Nanobody design against a nuclear transport factor 2 family protein from Leeia

Target sequence: MLDTAASPQDIEDAFYHALEHRDLSALTALWADDERAYCILPLGQRLNGLQEIMTGWELLFGQSPDLHIHLHQRTMVQDGQLAVHSVVQLVQVMSQGEQRHWITATNVFLHTERGWRLLAHHASPSVAEPDSSLVLH

Starting nanobody, numbered sequentially along the chain: QVQLQESGGGLVQAGGSLRLSCAVSGISISIAGAYWYRQAPGKQRELVAIIEFSGSTEYADSAKGRFTISRDNTKNTVYLQMDNLKPEDTAVYYCNAAFWIEQYWGQGTQVTVSS

Computed backbone of the complex, before any changes:
Amino acid sequence: MLDTAASPQDIEDAFYHALEHRDLSALTALWADDERAYCILPLGQRLNGLQEIMTGWELLFGQSPDLHIHLHQRTMVQDGQLAVHSVVQLVQVMSQGEQRHWITATNVFLHTERGWRLLAHHASPSVAEPDSSLVLH
Amino acid sequence: QVQLQESGGGLVQAGGSLRLSCAVSGISISIAGAYWYRQAPGKQRELVAIIEFSGSTEYADSAKGRFTISRDNTKNTVYLQMDNLKPEDTAVYYCNAAFWIEQYWGQGTQVTVSS
Repeated sequence: MLDTAASPQDIEDAFYHALEHRDLSALTALWADDERAYCILPLGQRLNGLQEIMTGWELLFGQSPDLHIHLHQRTMVQDGQLAVHSVVQLVQVMSQGEQRHWITATNVFLHTERGWRLLAHHASPSVAEPDSSLVLH
Repeated sequence: QVQLQESGGGLVQAGGSLRLSCAVSGISISIAGAYWYRQAPGKQRELVAIIEFSGSTEYADSAKGRFTISRDNTKNTVYLQMDNLKPEDTAVYYCNAAFWIEQYWGQGTQVTVSS
């Protein structure tokens, strides 16, 4: 649910839910309609502007099997109209005999007339894959 | 199963041209970033050219103006056109494809440029 009272964390949780469900319509609604928006995929592929972002995710959804995403180590900084979150993503890809990827991400949010919206998503692979017993909340 | 197979390497005289091909199976290159790397004996592997998922291209300084990366989505193939070759271009050339959180490497193809 996207109301004007939704926090940056609410938008972030909706973003990962949309990814897991390959919900392009929901994903589109979460991004700021701002030409400065960008998305950097884990291996460095860059998508600039909402059109490239949505085209890129649509293509990825068409090839991506079922995903399950767990967020860890969320940190949050907010100043004025900007919020910046850091998360560690455990991404499980089930159609390949369960593949697990540890992906760090920085998510940037802009407070717009419609409330908080995603301005940037920057992901990269983790240098180390933490043991699941070492997950920090 | 994703596989990348390079071809088109060989021996060429300085000033000549070669076209490397990287045939990709198991994924569509239309949704991948593709890269050419090279490694000369005793040196670290270095990036030569990028074609991004969007179609945008970038080149190492040593390749600018001489090399052109391209792709053919109908053949699922990435190319490196190499012109005005120099002895210092002698290396094994590797194709790499990046698809979201996975990347894949070819076996490499030898390019030898004689003076």

All structures and binding effects described here were computed, and none were measured.

1. The swaps S28V in CDR1 and I101E in CDR3 were together predicted to impair binding. Nanobody Ser28 had only grazed target Gln63, but Ile101 had rested against the target's Pro42, Val91, His101 and Ile103. The mutant could not be placed reliably on the target. Putting a charge into that largely nonpolar patch was the likelier cause, though the swaps were not separated. The starting sequence remained the working design.

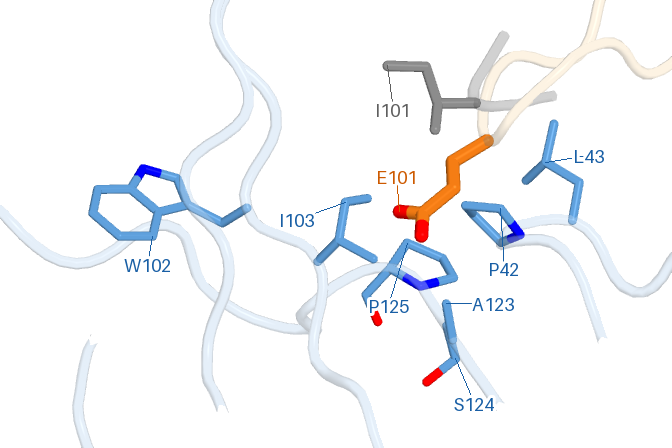
I101E laid onto the earlier design's pose near target Pro42, Leu43 and Ile103, with the old side chain gray, the new one orange and target residues blue. Throughout, dashed lines are the polar contacts of just the one model drawn; the text goes by what most predictions agree on, which may be fewer bonds.

2. Predicted affinity was lower with F99W and W100I, both in CDR3, and the pair was dropped. Phe99 had touched target Gln63. Trp100 had packed against the target's Leu41, Pro42, Leu60 and Leu67 while making a backbone-to-backbone hydrogen bond with Leu43. No trustworthy pose emerged for the mutant, perhaps because isoleucine could not cover the surface reached by tryptophan's broad ring.

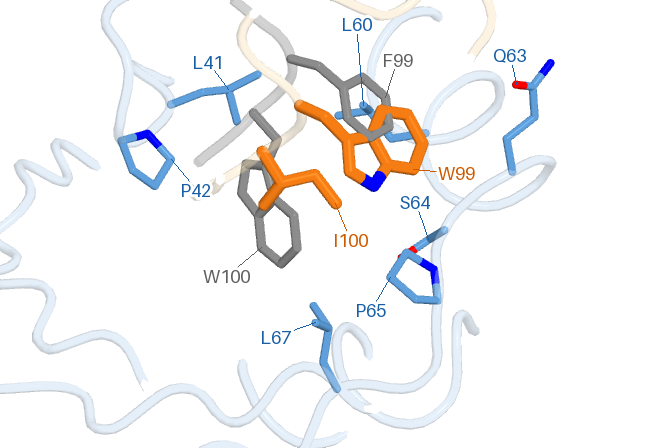
F99W and W100I beside target Leu41, Pro42, Leu60, Gln63 and Leu67.

3. Y35F in CDR1 with F99P left predicted binding about the same, so the working design stood. Tyr35 had merely brushed target Leu43, and Phe35 made no lasting contact. Pro99 gave up the packing on target Gln63 and only skimmed its surroundings. Nanobody Glu102 lost its hydrogen bond to target His101, but Ile27 reached target Gln63, and Ile31 gained packing on target Leu60 and a backbone hydrogen bond to Gln45. These changes may have balanced out.

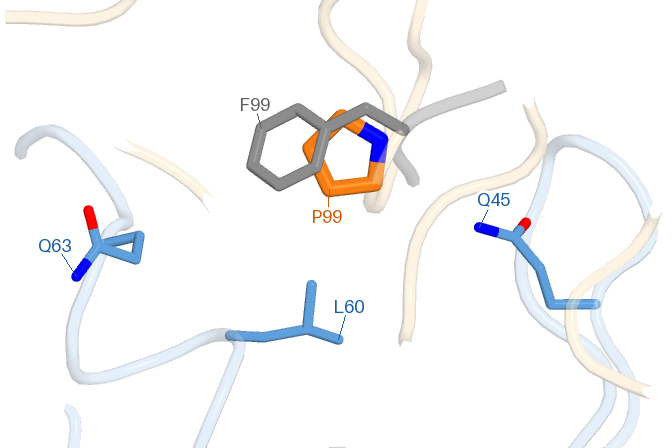
F99P with target Gln45, Leu60 and Gln63.

4. The mutant carrying I31L in CDR1 and I101P was less likely to bind, by the model, and was set aside. Ile31 had leaned on the target helix at Leu59 and Gln63, while Ile101 had covered the patch around target Ile103. The mutant's position on the target was uncertain. Leucine branches differently from isoleucine, and proline restricts the backbone, so either could have disturbed the fit.

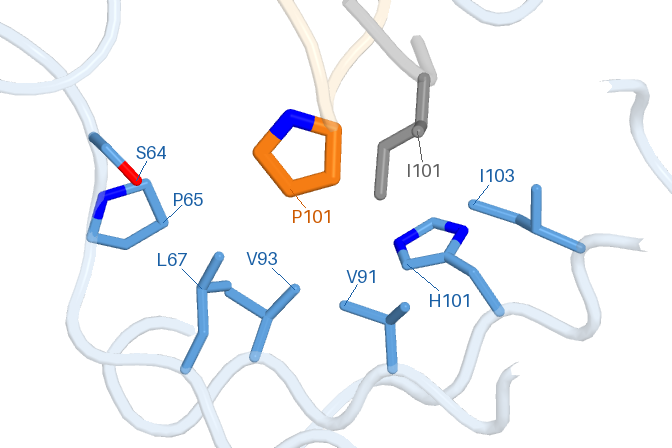
I101P among target Leu67, Val91, His101 and Ile103.

5. With S30R and A32S in CDR1, predicted binding was much stronger, and this mutant became the working design. Neither original residue had held a steady contact. Arg30 now lay against target Leu59, probably using the nonpolar stretch of its long side chain, and Ser32 made a backbone hydrogen bond to target Gln45. Nanobody Ile31 also gained packing on target Leu41 and Leu60, and Phe53 on Glu52. The whole loop seemed better seated, though neither swap could be credited alone.

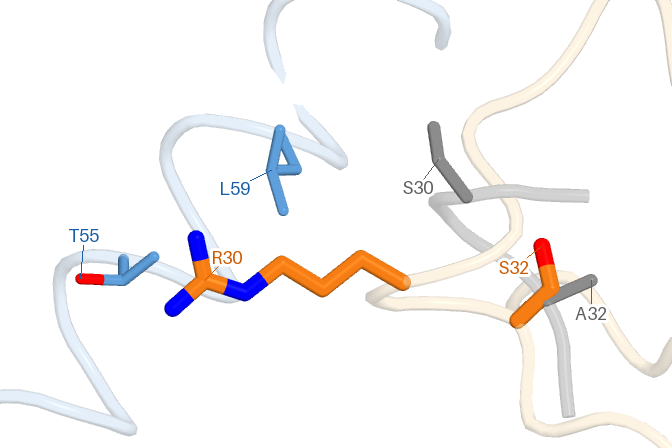
S30R and A32S with target Thr55 and Leu59.

6. I31M, paired with F53Y in CDR2, was expected to reduce affinity and was not kept. Ile31 had nestled among the target's Leu41, Leu47, Gly56, Leu59 and Leu60. Met31 lost Leu41 and Leu60, although it gained packing and a backbone hydrogen bond at Gln45. Phe53 had spanned target Leu47, Glu52, Thr55 and Gly56, whereas Tyr53 packed only on Gln45. Both side chains apparently traded a snug fit along the helix for less useful contacts on the strand.

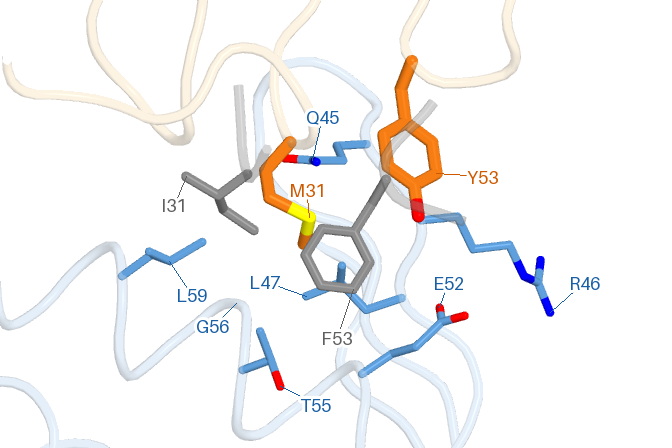
I31M and F53Y near target Gln45, Leu47, Glu52, Gly56 and Leu59.

7. Predicted affinity was essentially unchanged by W100Y and E102D in CDR3, which were not carried forward. Tyr100 kept target Pro42 and Leu67 and picked up Trp57 and Leu60, while losing tryptophan's contacts with Leu41 and Val91 and the backbone bond to Leu43. Glu102 had been only loosely engaged near target His101 in this model, as was Asp102. Another aromatic ring therefore seemed able to serve at position 100.

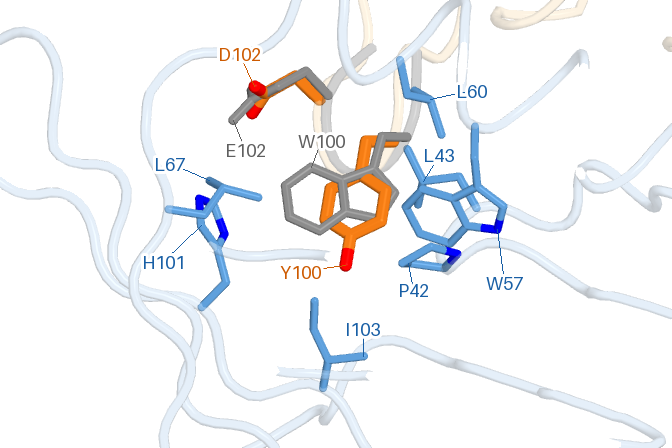
W100Y and E102D with target Pro42, Trp57, Leu60, Leu67 and His101.

8. The CDR1 swaps I27T and R30N were predicted to impair binding severely, and were discarded. Thr27 formed a hydrogen bond to target Gln63, which Ile27 had only grazed. However, the short, polar Asn30 scarcely reached target Leu59, where arginine had packed, and nanobody Ile31 lost target Leu41. The new hydrogen bond probably could not repay the lost nonpolar contact.

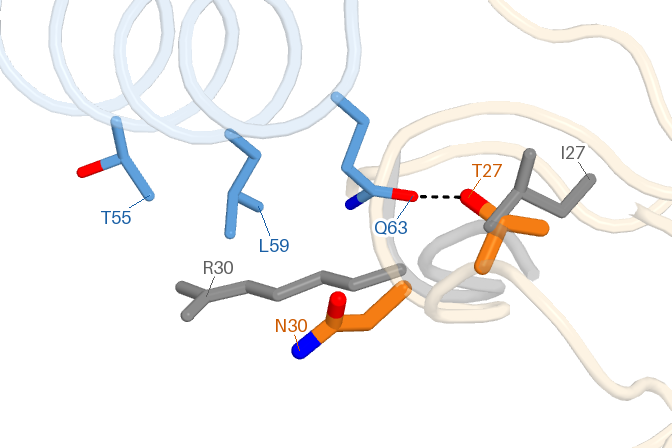
I27T and R30N near target Thr55, Leu59 and Gln63.

9. Predicted binding was far weaker for I31V with the CDR2 swap S54N, so the working design was retained. Valine, one carbon smaller than isoleucine, kept target Leu59 and touched Gln63 but lost Leu41, Leu47, Gly56 and Leu60. Asn54 hydrogen-bonded to target Glu52, which Ser54 had hardly touched, and nanobody Trp100 gained target Trp57. Yet Arg30 came away from target Leu59, and Phe53 from Glu52. Underfilling the hydrophobic site at position 31 may have loosened the neighboring contacts too.

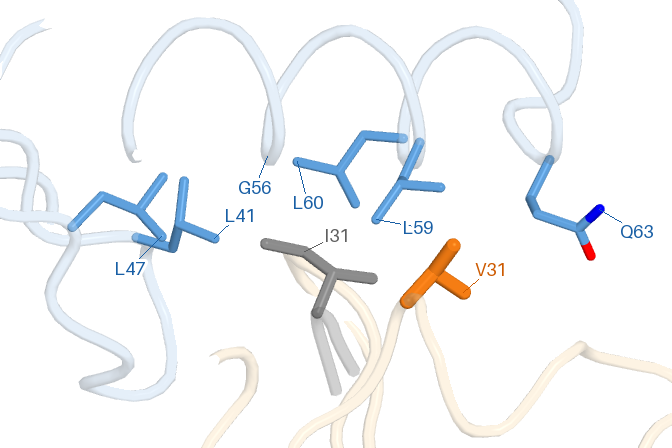
I31V among target Leu41, Leu47, Gly56, Leu59, Leu60 and Gln63.

10. G26L and A34M in CDR1 were expected to enhance affinity, and both entered the working design. The contacts did not explain this result. Leu26 stayed as marginal to target Gln63 as glycine had been, and neither Ala34 nor Met34 touched the target consistently. An effect on the nanobody's own loop shape or internal packing was possible.

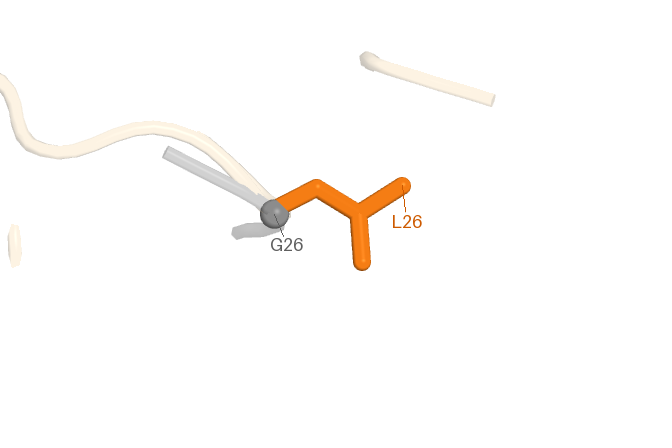
G26L, with no target residue close enough to be drawn.

11. Combining L26F and S32G made the nanobody much less likely to bind, by the model, and neither swap was kept. Phe26, like leucine, only skimmed target Gln63. Ser32 had lightly touched target Gln45 in this model, and Gly32 had no stable contact. Nanobody Ile31 lost target Leu47, and Trp100 lost Val91. Glycine's flexibility may have unsettled Ile31 next door, although the direct contact changes were small for so large an effect.

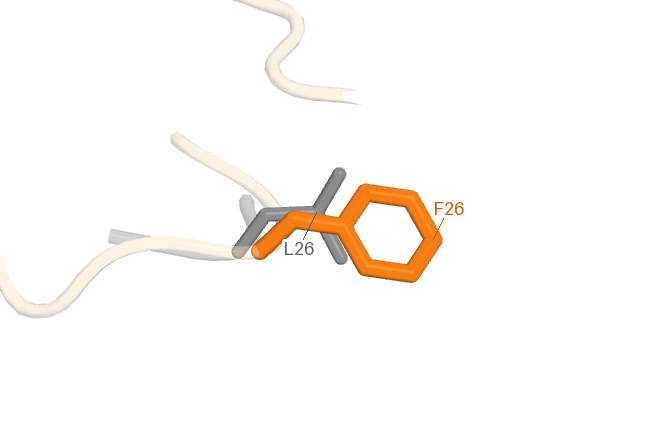
L26F, with no target residue near enough to appear.

12. Predicted affinity was much lower after I101V and E102F, and the working design stayed as it was. Val101 kept the target's Pro42, His101 and Ile103 but no longer reached Pro125. Glu102 had hydrogen-bonded to target His101 in this model, whereas Phe102 packed on Pro65, Val93 and His101. Nanobody Phe53 also lost target Thr55. The smaller side chain at 101 or the loss of a polar partner at 102 could have outweighed the added packing.

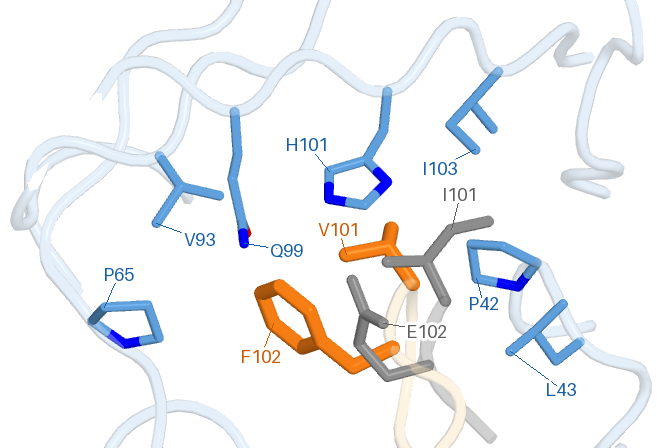
I101V and E102F with target Pro42, Pro65, Val93, His101 and Ile103.

13. On its own, S28K in CDR1 was predicted to impair binding sharply, and it was rejected. Ser28 had made a backbone hydrogen bond to target Gln63, and Lys28 packed against that residue instead. Farther away, nanobody Ile31 lost target Leu47, and Phe53 lost Glu52 and Thr55. With only one swap, the cost belonged to position 28, where the long, charged side chain may have shifted the nanobody along the helix.

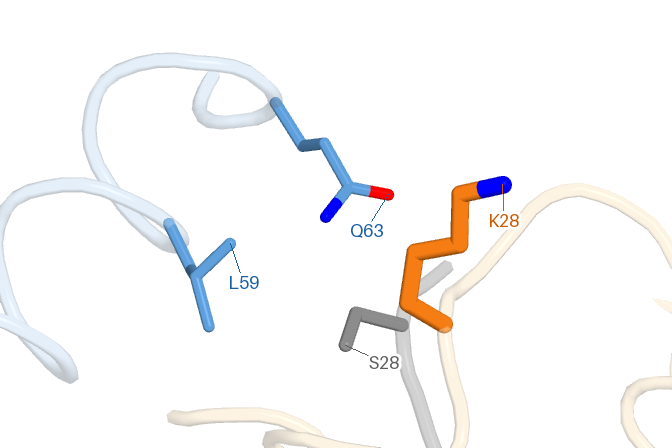
S28K beside target Leu59 and Gln63.

14. L26H with E102I was expected to reduce affinity greatly and went no further. His26 remained at the fringe of target Gln63, while Ile102 exchanged the hydrogen bond to target His101 for packing on Pro65. Nanobody Phe99 gained target Ser64 and Ile101 gained Val91, but Phe53 lost Thr55 and Gly56. As in mutant 12, a hydrophobic residue at 102 coincided with poorer Phe53 contacts, hinting at a shifted pose, though His26 may have contributed.

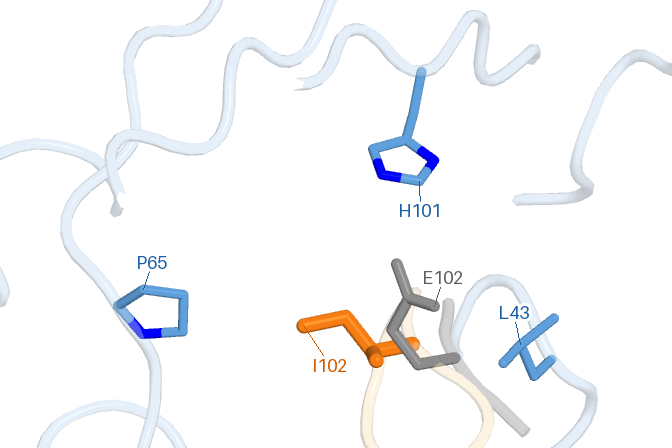
E102I near target Leu43, Pro65 and His101.

15. Predicted binding was stronger with the single CDR1 swap G33L, which joined the working design. Gly33 had hardly touched target Gln45, whereas Leu33 packed against both Gly44 and Gln45. A target glycine leaves its backbone exposed, and leucine probably filled the free space beside this stretch of strand.

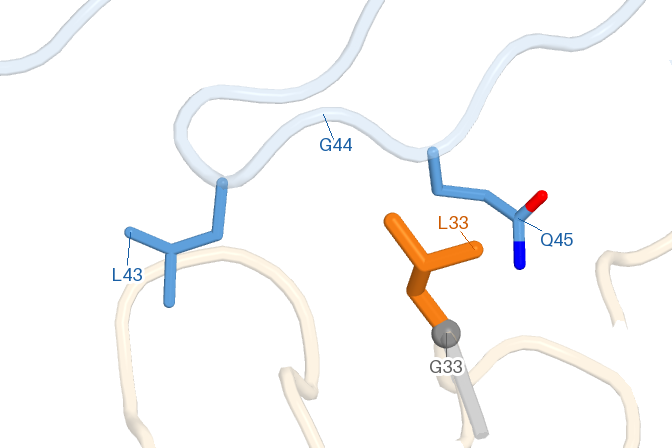
G33L next to target Leu43, Gly44 and Gln45.

The best design overall carried G26L, S30R, A32S, G33L and A34M. Its modelled interface was confident, and its predicted binding was far stronger than that of the starting nanobody.

Final sequence: QVQLQESGGGLVQAGGSLRLSCAVSLISIRISLMYWYRQAPGKQRELVAIIEFSGSTEYADSAKGRFTISRDNTKNTVYLQMDNLKPEDTAVYYCNAAFWIEQYWGQGTQVTVSS

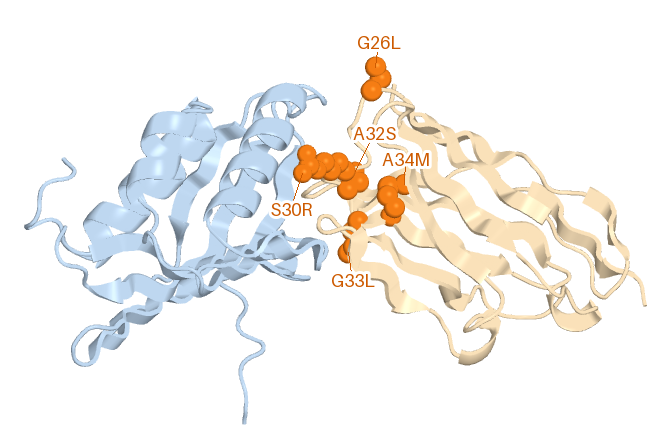
The whole final complex, with the target pale blue, the nanobody pale orange and side chains that differ from the start as orange spheres.

The predictions favored a binder that filled the target's leucine-rich surface with well-fitting nonpolar side chains. Nanobody Ile31 sat among target Leu41, Leu47, Leu59 and Leu60, with Phe53 beside it on Leu47 and the helix from Glu52 to Gly56. Position 100 suited a large aromatic, tryptophan or tyrosine, near target Pro42 and Leu67, and position 101 suited isoleucine against target His101 and Ile103. Around this core, the model preferred the long Arg30 over target Leu59, Leu33 against target Gly44 and Gln45, and serines at 28 and 32, with backbone hydrogen bonds to target Gln63 and Gln45. Leu26 and Met34 were favored as a pair for unclear reasons, while positions 35 and 99 appeared tolerant.

The clearest swap to avoid was lysine at 28. The other warnings came from paired swaps and were less certain: replacing Ile31 or Ile101, even conservatively, shortening Arg30, putting glycine at 32, tyrosine at 53 or isoleucine at 100, and exchanging the acidic residue at 102 for a hydrophobic one. The predictions favored preserving the nonpolar core over adding hydrogen bonds at its edge.